Mutating an antibody Fv against a nucleotidyltransferase domain-containing protein

Target, a nucleotidyltransferase domain-containing protein from Eubacteriales: MFMDEKQQDLIKDFLKKKISPYLIILFGSAARGHLRNNSDIDLAFISNQKLDDYEVFMLSQELADLLNREVDLIDLDKASTVFQAQVLNTGTVIYCSDFARKLRFHALTLKKYTLLNQERECVLKRLEGR

Starting Fv (heavy chain H:, light chain L:, each numbered sequentially): VH: QVQLQESGPGLVKPSETLSLTCTVSGFSRRSRRRHWVRQAPGKGLEWLGVINSIGKSFYNTPFTSRLTISVDTSKNQFSLKLSSVTAADTAVYYCARVENGVFAHWGQGTLVTVSS VL: EIVLTQSPDFQSVTPKEKVTITCRASQSVSDRLHWYQQKPDQSPKLLIKHASELISGIPSRFSGSGSGTDFTLTINSLEAEDAATYYCQQNYKIPYTFGQGTKLEIK

Backbone model:
Amino acid sequence: MFMDEKQQDLIKDFLKKKISPYLIILFGSAARGHLRNNSDIDLAFISNQKLDDYEVFMLSQELADLLNREVDLIDLDKASTVFQAQVLNTGTVIYCSDFARKLRFHALTLKKYTLLNQERECVLKRLEGR
Amino acid sequence: QVQLQESGPGLVKPSETLSLTCTVSGFSRRSRRRHWVRQAPGKGLEWLGVINSIGKSFYNTPFTSRLTISVDTSKNQFSLKLSSVTAADTAVYYCARVENGVFAHWGQGTLVTVSS
Amino acid sequence: EIVLTQSPDFQSVTPKEKVTITCRASQSVSDRLHWYQQKPDQSPKLLIKHASELISGIPSRFSGSGSGTDFTLTINSLEAEDAATYYCQQNYKIPYTFGQGTKLEIK
């Protein structure tokens, strides 16, 4: 089951007011239409503001209270390249105010991800030869 | 349903590092917040800290300089390291998983004794 | 940091009697107050979440009430297997905290 439009509007309004993001992505089970009533909501964002990890954690707690379910809120700009690529490939964009920045971030992430896979393939082939 | 199991040495010498692993198994939903809680013998429960899905952790104030929580998503495991231990760190250590904001799933607990 | 104070620390109780345990928070925790039961040599077991929501599989003799700073756990007709230590816990703010516990024994 997909997240309904009212819940998406609550998320967008809350985050826009608090942290002025240019990108919000829903990922995990909610993005694939497998949302259950007791499932966690997985959100990634990129903000124009610099936020420390405690601020992001406390925002996730406030948003969870608003939605009456557990929320995992991730600053995508601070995440690993592998995680960034997974979210961009499998997630659903629910808000974007700067499409050009999104495209540049996506392209850079895919470039970095491809480079990482080439390095891992070389290592994995050596382990198999042992 | 969801099962958690603590593992690690039951005896640790003073000044050394206590190291535990929690293995999550069974029919697990993607819990993003993994917690450690401890209980000294005959005492109450004490929350130690939490780690999120991207490896960011938050610790109870007395432990900020000594505690490290980490996650290995490839093995569905998360771990605790507590450095510079003393006899006051002797306790049963529990790993716990949050469901809807509450500790719905607890490991069986493992006793760690700090002694010479 | 939010301190949770339980009362009483200990109570010896006759079967079939009503038992009331209180938990007072040093500041409002809204409804983010939860109750756990712990029997000797066992891990804690969640009984009630969000002050009053009984967990599936927990006997209906258990109930919870309160909000803000004052919370109550009630066992309406105590049974022998209810001998345990009971903890309240808040997850309103980090660090999460527990009450000191209330030990119930059967006379």

All structures and outcomes here are computed, and none rests on a measurement of binding.

1. Problem: How does H:Val98Ile + L:Ile94Gly + L:Tyr96Arg compare with the start? Solution: It ranks far worse, so the start remains the incumbent. In CDR-L3, L:Ile94 rests against target Phe57, which L:Tyr96 grazes, while H:Val98 brushes target Glu70. The design cannot be placed reliably, but glycine plausibly removes useful nonpolar contact.

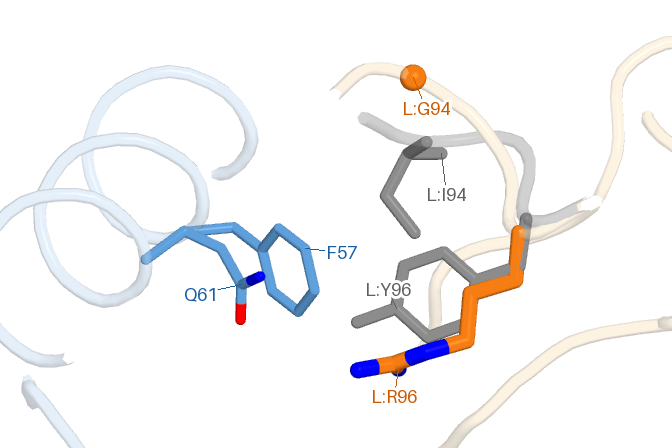
L:Tyr96Arg + L:Ile94Gly overlaid on the incumbent's pose near target Phe57 and Gln61, with old side chains gray, new ones orange and target residues blue. Only one of the repeated predictions is pictured each time, with dashes for its possible hydrogen bonds; the discussion ignores those that don't recur across predictions.

2. Problem: What does H:Arg32Lys + H:Ile54Gly + H:Phe58Trp do? Solution: The calculation strongly disfavors it. In the incumbent, H:Arg32 of CDR-H1 forms salt bridges with target Asp42 and Asp72. In CDR-H2, H:Ile54 meets target Ile74, and H:Phe58 covers target Asp53, Tyr54 and Phe57. No dependable pose emerges, and no single mutation can be blamed.

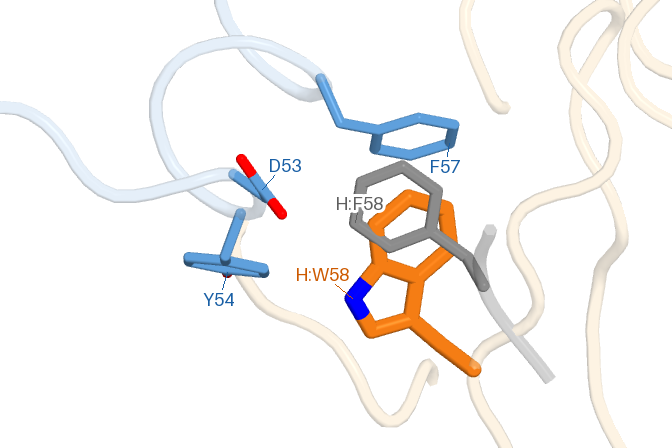
H:Phe58Trp beside target Asp53, Tyr54 and Phe57.

3. Problem: How does H:Arg29Asp + H:Arg33Glu + H:Gly101Ala fare? Solution: It is computed to be unfavorable. H:Arg29 has no stable contact, but H:Arg33 lies against target Phe57, hydrogen-bonds to Ser60 and pairs with Glu70, which also bonds to the H:Gly101 backbone. The new placement is uncertain, though glutamate would be expected to repel Glu70.

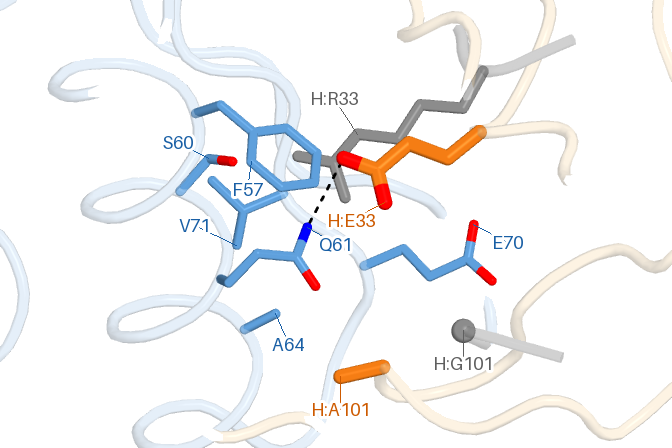
H:Arg33Glu + H:Gly101Ala near target Phe57, Ser60 and Glu70.

4. Problem: Where does H:Ser53Pro + H:Lys56Ser rank? Solution: It ranks far worse, without a trustworthy pose. Proline lacks the hydroxyl of H:Ser53, which hydrogen-bonds to target Asp72, and serine cannot reproduce the salt bridge from H:Lys56 to target Asp53. Either CDR-H2 change could matter.

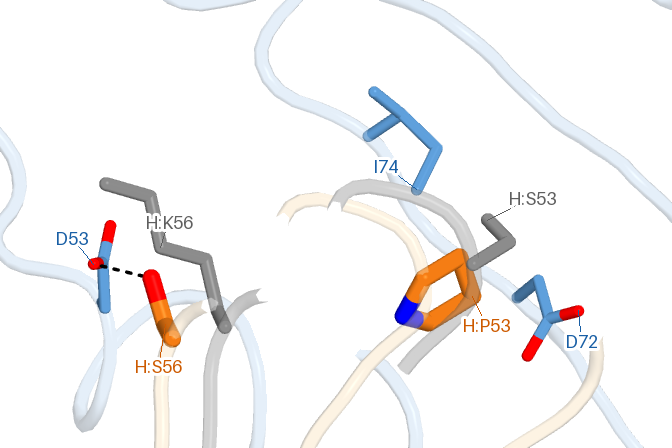
H:Ser53Pro + H:Lys56Ser with target Asp53, Asp72 and Ile74.

5. Problem: What follows from H:Ser53Ala + L:Ile94Gly? Solution: The design is far inferior by the score. Its geometry is unresolved, but trimming these side chains probably sacrifices both the hydrogen bond to target Asp72 and packing against target Phe57.

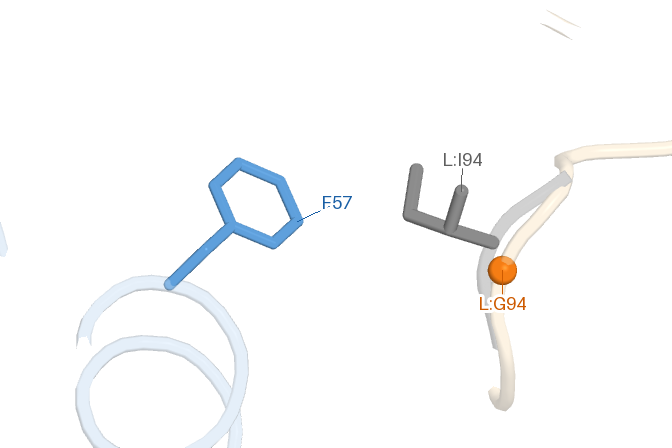
L:Ile94Gly overlaid on the incumbent's pose beside target Phe57.

6. Problem: How does the calculation treat H:Arg33Leu + L:Ile94Leu? Solution: It disfavors the pair and finds no convincing pose. L:94 stays hydrophobic, whereas leucine at H:33 cannot make arginine's polar links to target Ser60 and Glu70. That loss is a likely explanation, though it is not isolated.

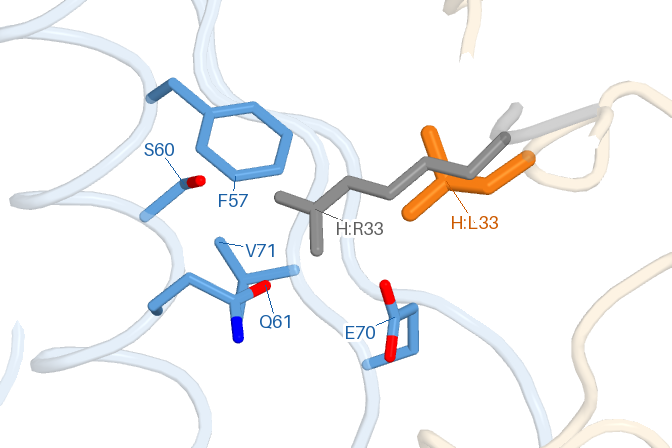
H:Arg33Leu overlaid on the incumbent's pose near target Phe57, Ser60 and Glu70.

7. Problem: What about H:Arg33Ile + H:Phe58Asp + L:Ile94Phe? Solution: This ranks worse. Each original residue touches target Phe57, and the new contacts cannot be assigned. Aspartate may suit H:58 poorly, since it would bring negative charge near target Asp53.

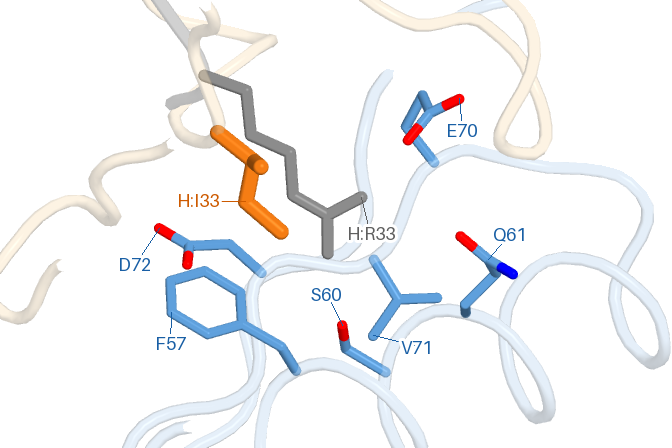
H:Arg33Ile with target Phe57, Ser60, Glu70 and Asp72.

8. Problem: How does H:Arg29Gly + H:Phe58Pro + L:Arg32Asn compare? Solution: It is computed to be highly unfavorable. Asparagine lacks the charge with which L:Arg32, in CDR-L1, pairs with target Asp65, and proline may distort CDR-H2 where it meets target Tyr54 and Phe57. With no reliable pose, both remain inferences.

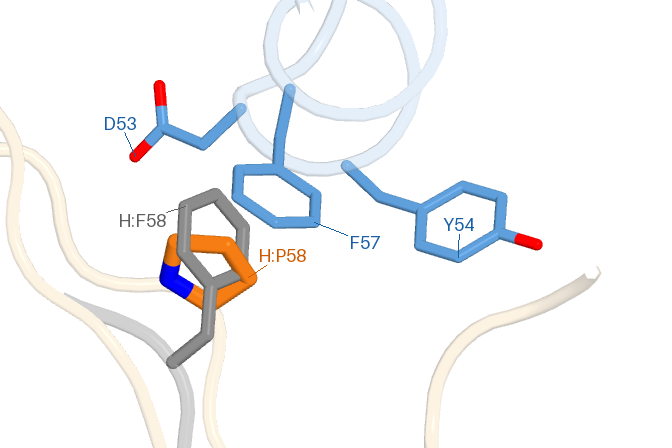
H:Phe58Pro beside target Asp53, Tyr54 and Phe57.

9. Problem: What is the effect of H:Arg30Leu + L:Tyr96Leu? Solution: The result is inferior by the score. H:Arg30 only skims target Gly28 and Asp42, as L:Tyr96 does target Phe57 and Gln61. These faint contacts and an unresolved new pose leave the decline unexplained.

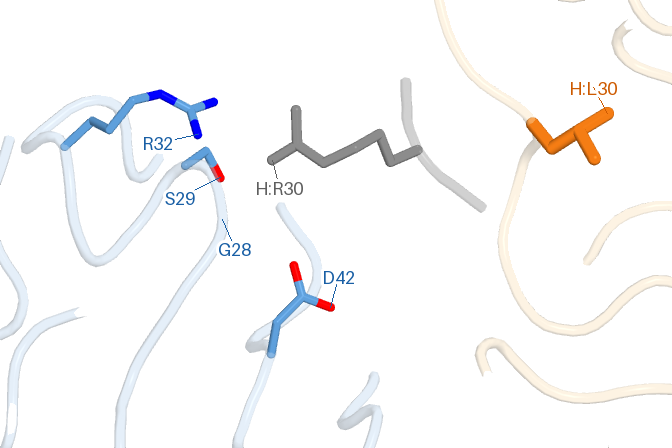
H:Arg30Leu overlaid on the incumbent's pose near target Gly28 and Asp42.

10. Problem: Where does H:Arg30Gly + H:Lys56Ser stand? Solution: It ranks worse than the incumbent, still the starting design. H:30 stays marginal, now brushing target Asp40 and Asp42. H:Ser56 only grazes target Asp53, where lysine supplies packing and a salt bridge. Shedding positive charge near these acids may be the cost.

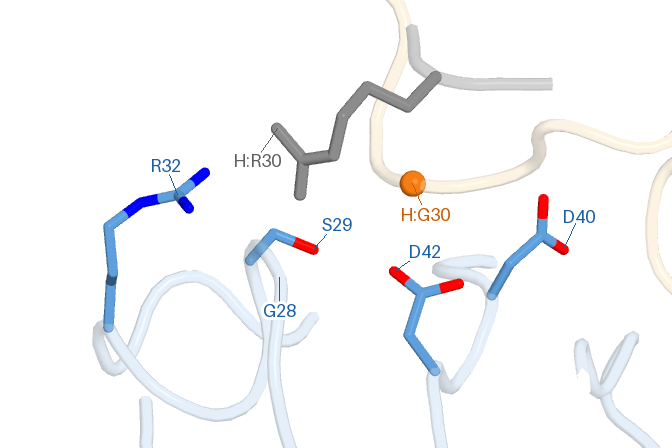
H:Arg30Gly near target Gly28, Asp40 and Asp42.

11. Problem: How does H:Phe58Val + L:Tyr92Lys fare? Solution: It is strongly favored by the calculation and becomes the incumbent. L:Tyr92 in CDR-L3 has no lasting contact, whereas lysine forms a salt bridge with target Asp65. The smaller H:Val58 still meets target Asp53, Tyr54 and Phe57. Elsewhere, H:Ile54 gains contact with target Ala79 and H:Lys56 loses its salt bridge. The new charge pair may help, but neither mutation is tested alone.

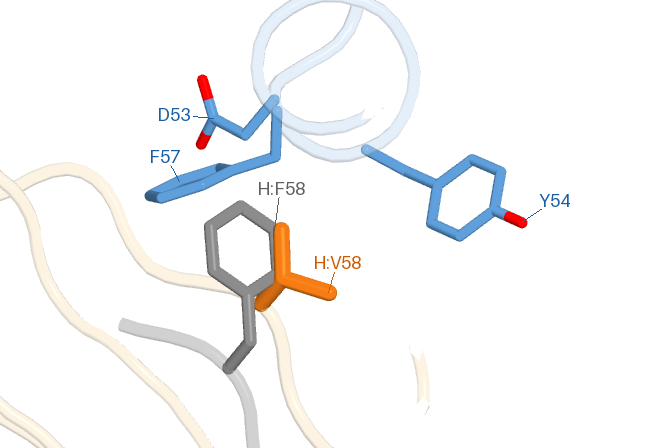
H:Phe58Val beside target Asp53, Tyr54 and Phe57.

12. Problem: What does H:Asn52Trp + H:Ile54Leu + L:Lys92His do to this incumbent? Solution: The change is computed to be unfavorable. L:His92 gives up the bridge to target Asp65 and merely brushes Met58. H:Leu54 loses target Ala79, and H:Val58 loses target Phe57. H:Trp52 keeps Phe57 and adds target Asp53, and H:Lys56 regains its salt bridge, but these gains apparently fall short.

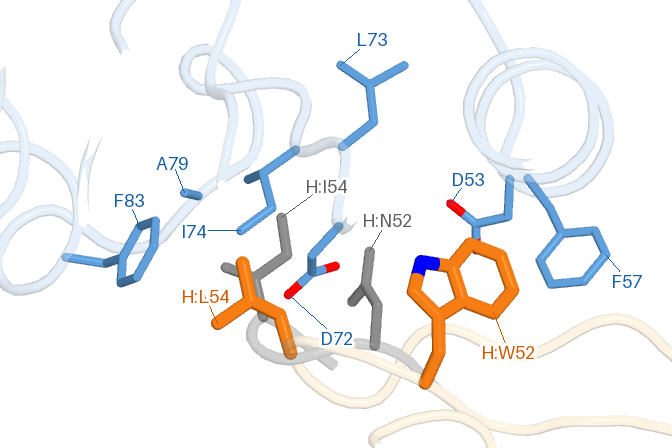
H:Asn52Trp + H:Ile54Leu among target Asp53, Phe57, Ile74, Ala79 and Phe83.

13. Problem: What comes of H:Lys56Ser + L:Asn91Asp? Solution: The design ranks far worse. In the incumbent, H:Lys56 lies along target Asp53 and Lys78, and the L:Asn91 backbone hydrogen-bonds to target Gln61. The new arrangement is uncertain, but a more negative binder plausibly suits this acidic surface less well.

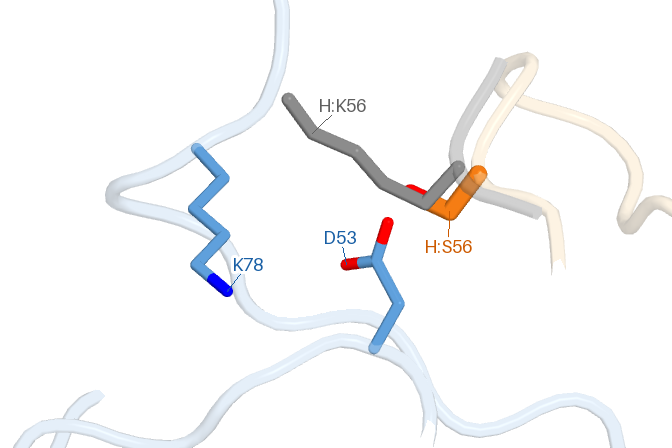
H:Lys56Ser with target Asp53 and Lys78.

14. Problem: How does H:Arg30Tyr + H:Ile54Trp compare? Solution: It is disfavored by the calculation. H:Tyr30 loses a faint touch on target Asp40. H:Trp54 keeps target Ile74 and Phe83, loses Ala79, and adds Phe27, Asp72 and a hydrogen-bonded contact with Asp42. The contacts do not readily explain the outcome, so a broader footprint alone is a poor guide.

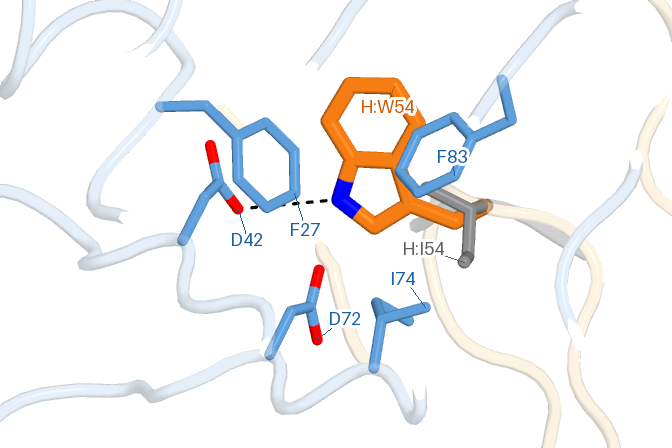
H:Ile54Trp, with the incumbent overlaid on the new pose, among target Phe27, Asp42, Asp72, Ile74 and Phe83.

15. Problem: Where does H:Ser57Thr + H:Val102Gly + L:Ile94Leu rank? Solution: Superior by the score, it becomes the incumbent. L:Leu94 retains the packing and backbone hydrogen bond with target Tyr54, while trading Phe57 for the similarly nonpolar Met58. H:57 still only grazes the target, and H:102 still lacks a stable contact. In CDR-H3, H:Arg97 gains a salt bridge with target Asp40, perhaps because glycine lets the loop adjust. The credit cannot be divided.

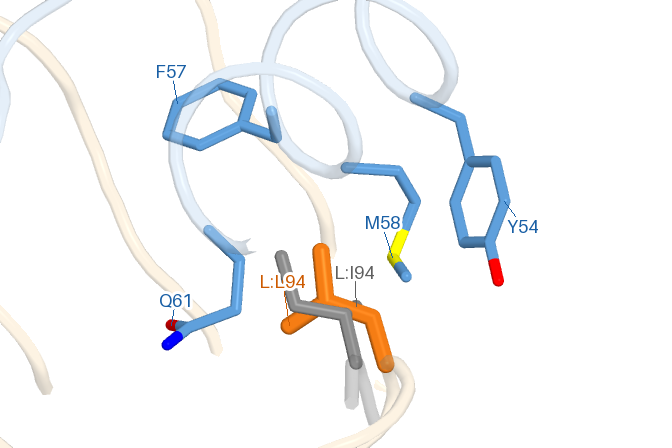
L:Ile94Leu near target Tyr54, Phe57, Met58 and Gln61.

The best design carries H:Ser57Thr + H:Phe58Val + H:Val102Gly + L:Tyr92Lys + L:Ile94Leu. It ranks far better than the start, and its interface is predicted with moderate confidence.

Final Fv: VH: QVQLQESGPGLVKPSETLSLTCTVSGFSRRSRRRHWVRQAPGKGLEWLGVINSIGKTVYNTPFTSRLTISVDTSKNQFSLKLSSVTAADTAVYYCARVENGGFAHWGQGTLVTVSS VL: EIVLTQSPDFQSVTPKEKVTITCRASQSVSDRLHWYQQKPDQSPKLLIKHASELISGIPSRFSGSGSGTDFTLTINSLEAEDAATYYCQQNKKLPYTFGQGTKLEIK

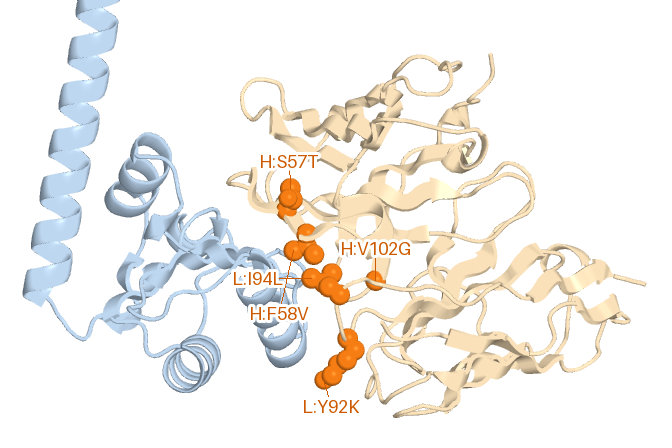
The final complex, with the target pale blue, the binder pale orange and side chains that differ from the start as orange spheres.

Against this target, the predictions favor nonpolar packing surrounded by positive charges and hydrogen-bonding groups. The target's helical patch of Tyr54, Phe57 and Met58 takes the aliphatic H:Val50, H:Val58 and L:Leu94, supported by H:Asn52 and L:Lys93. H:Ile54 fits target Ile74, Ala79 and Phe83.

For the target's acids, the predictions favor arginine at H:33 for Glu70, H:97 for Asp40 and L:32 for Asp65, with H:Lys56 alongside Asp53. H:Ser53 and L:Tyr96 supply hydrogen bonds to target Asp72 and Gln61, respectively. Lysine at L:92 accompanies the largest gain, although its salt bridge is not among the final model's main contacts.

The predictions disfavor designs that remove positive charge at H:33 or H:56, introduce acids, replace H:Ser53 or H:Ile54, put proline in CDR-H2, or cut L:94 back to glycine. Every design combines mutations, so these preferences are inferred rather than isolated.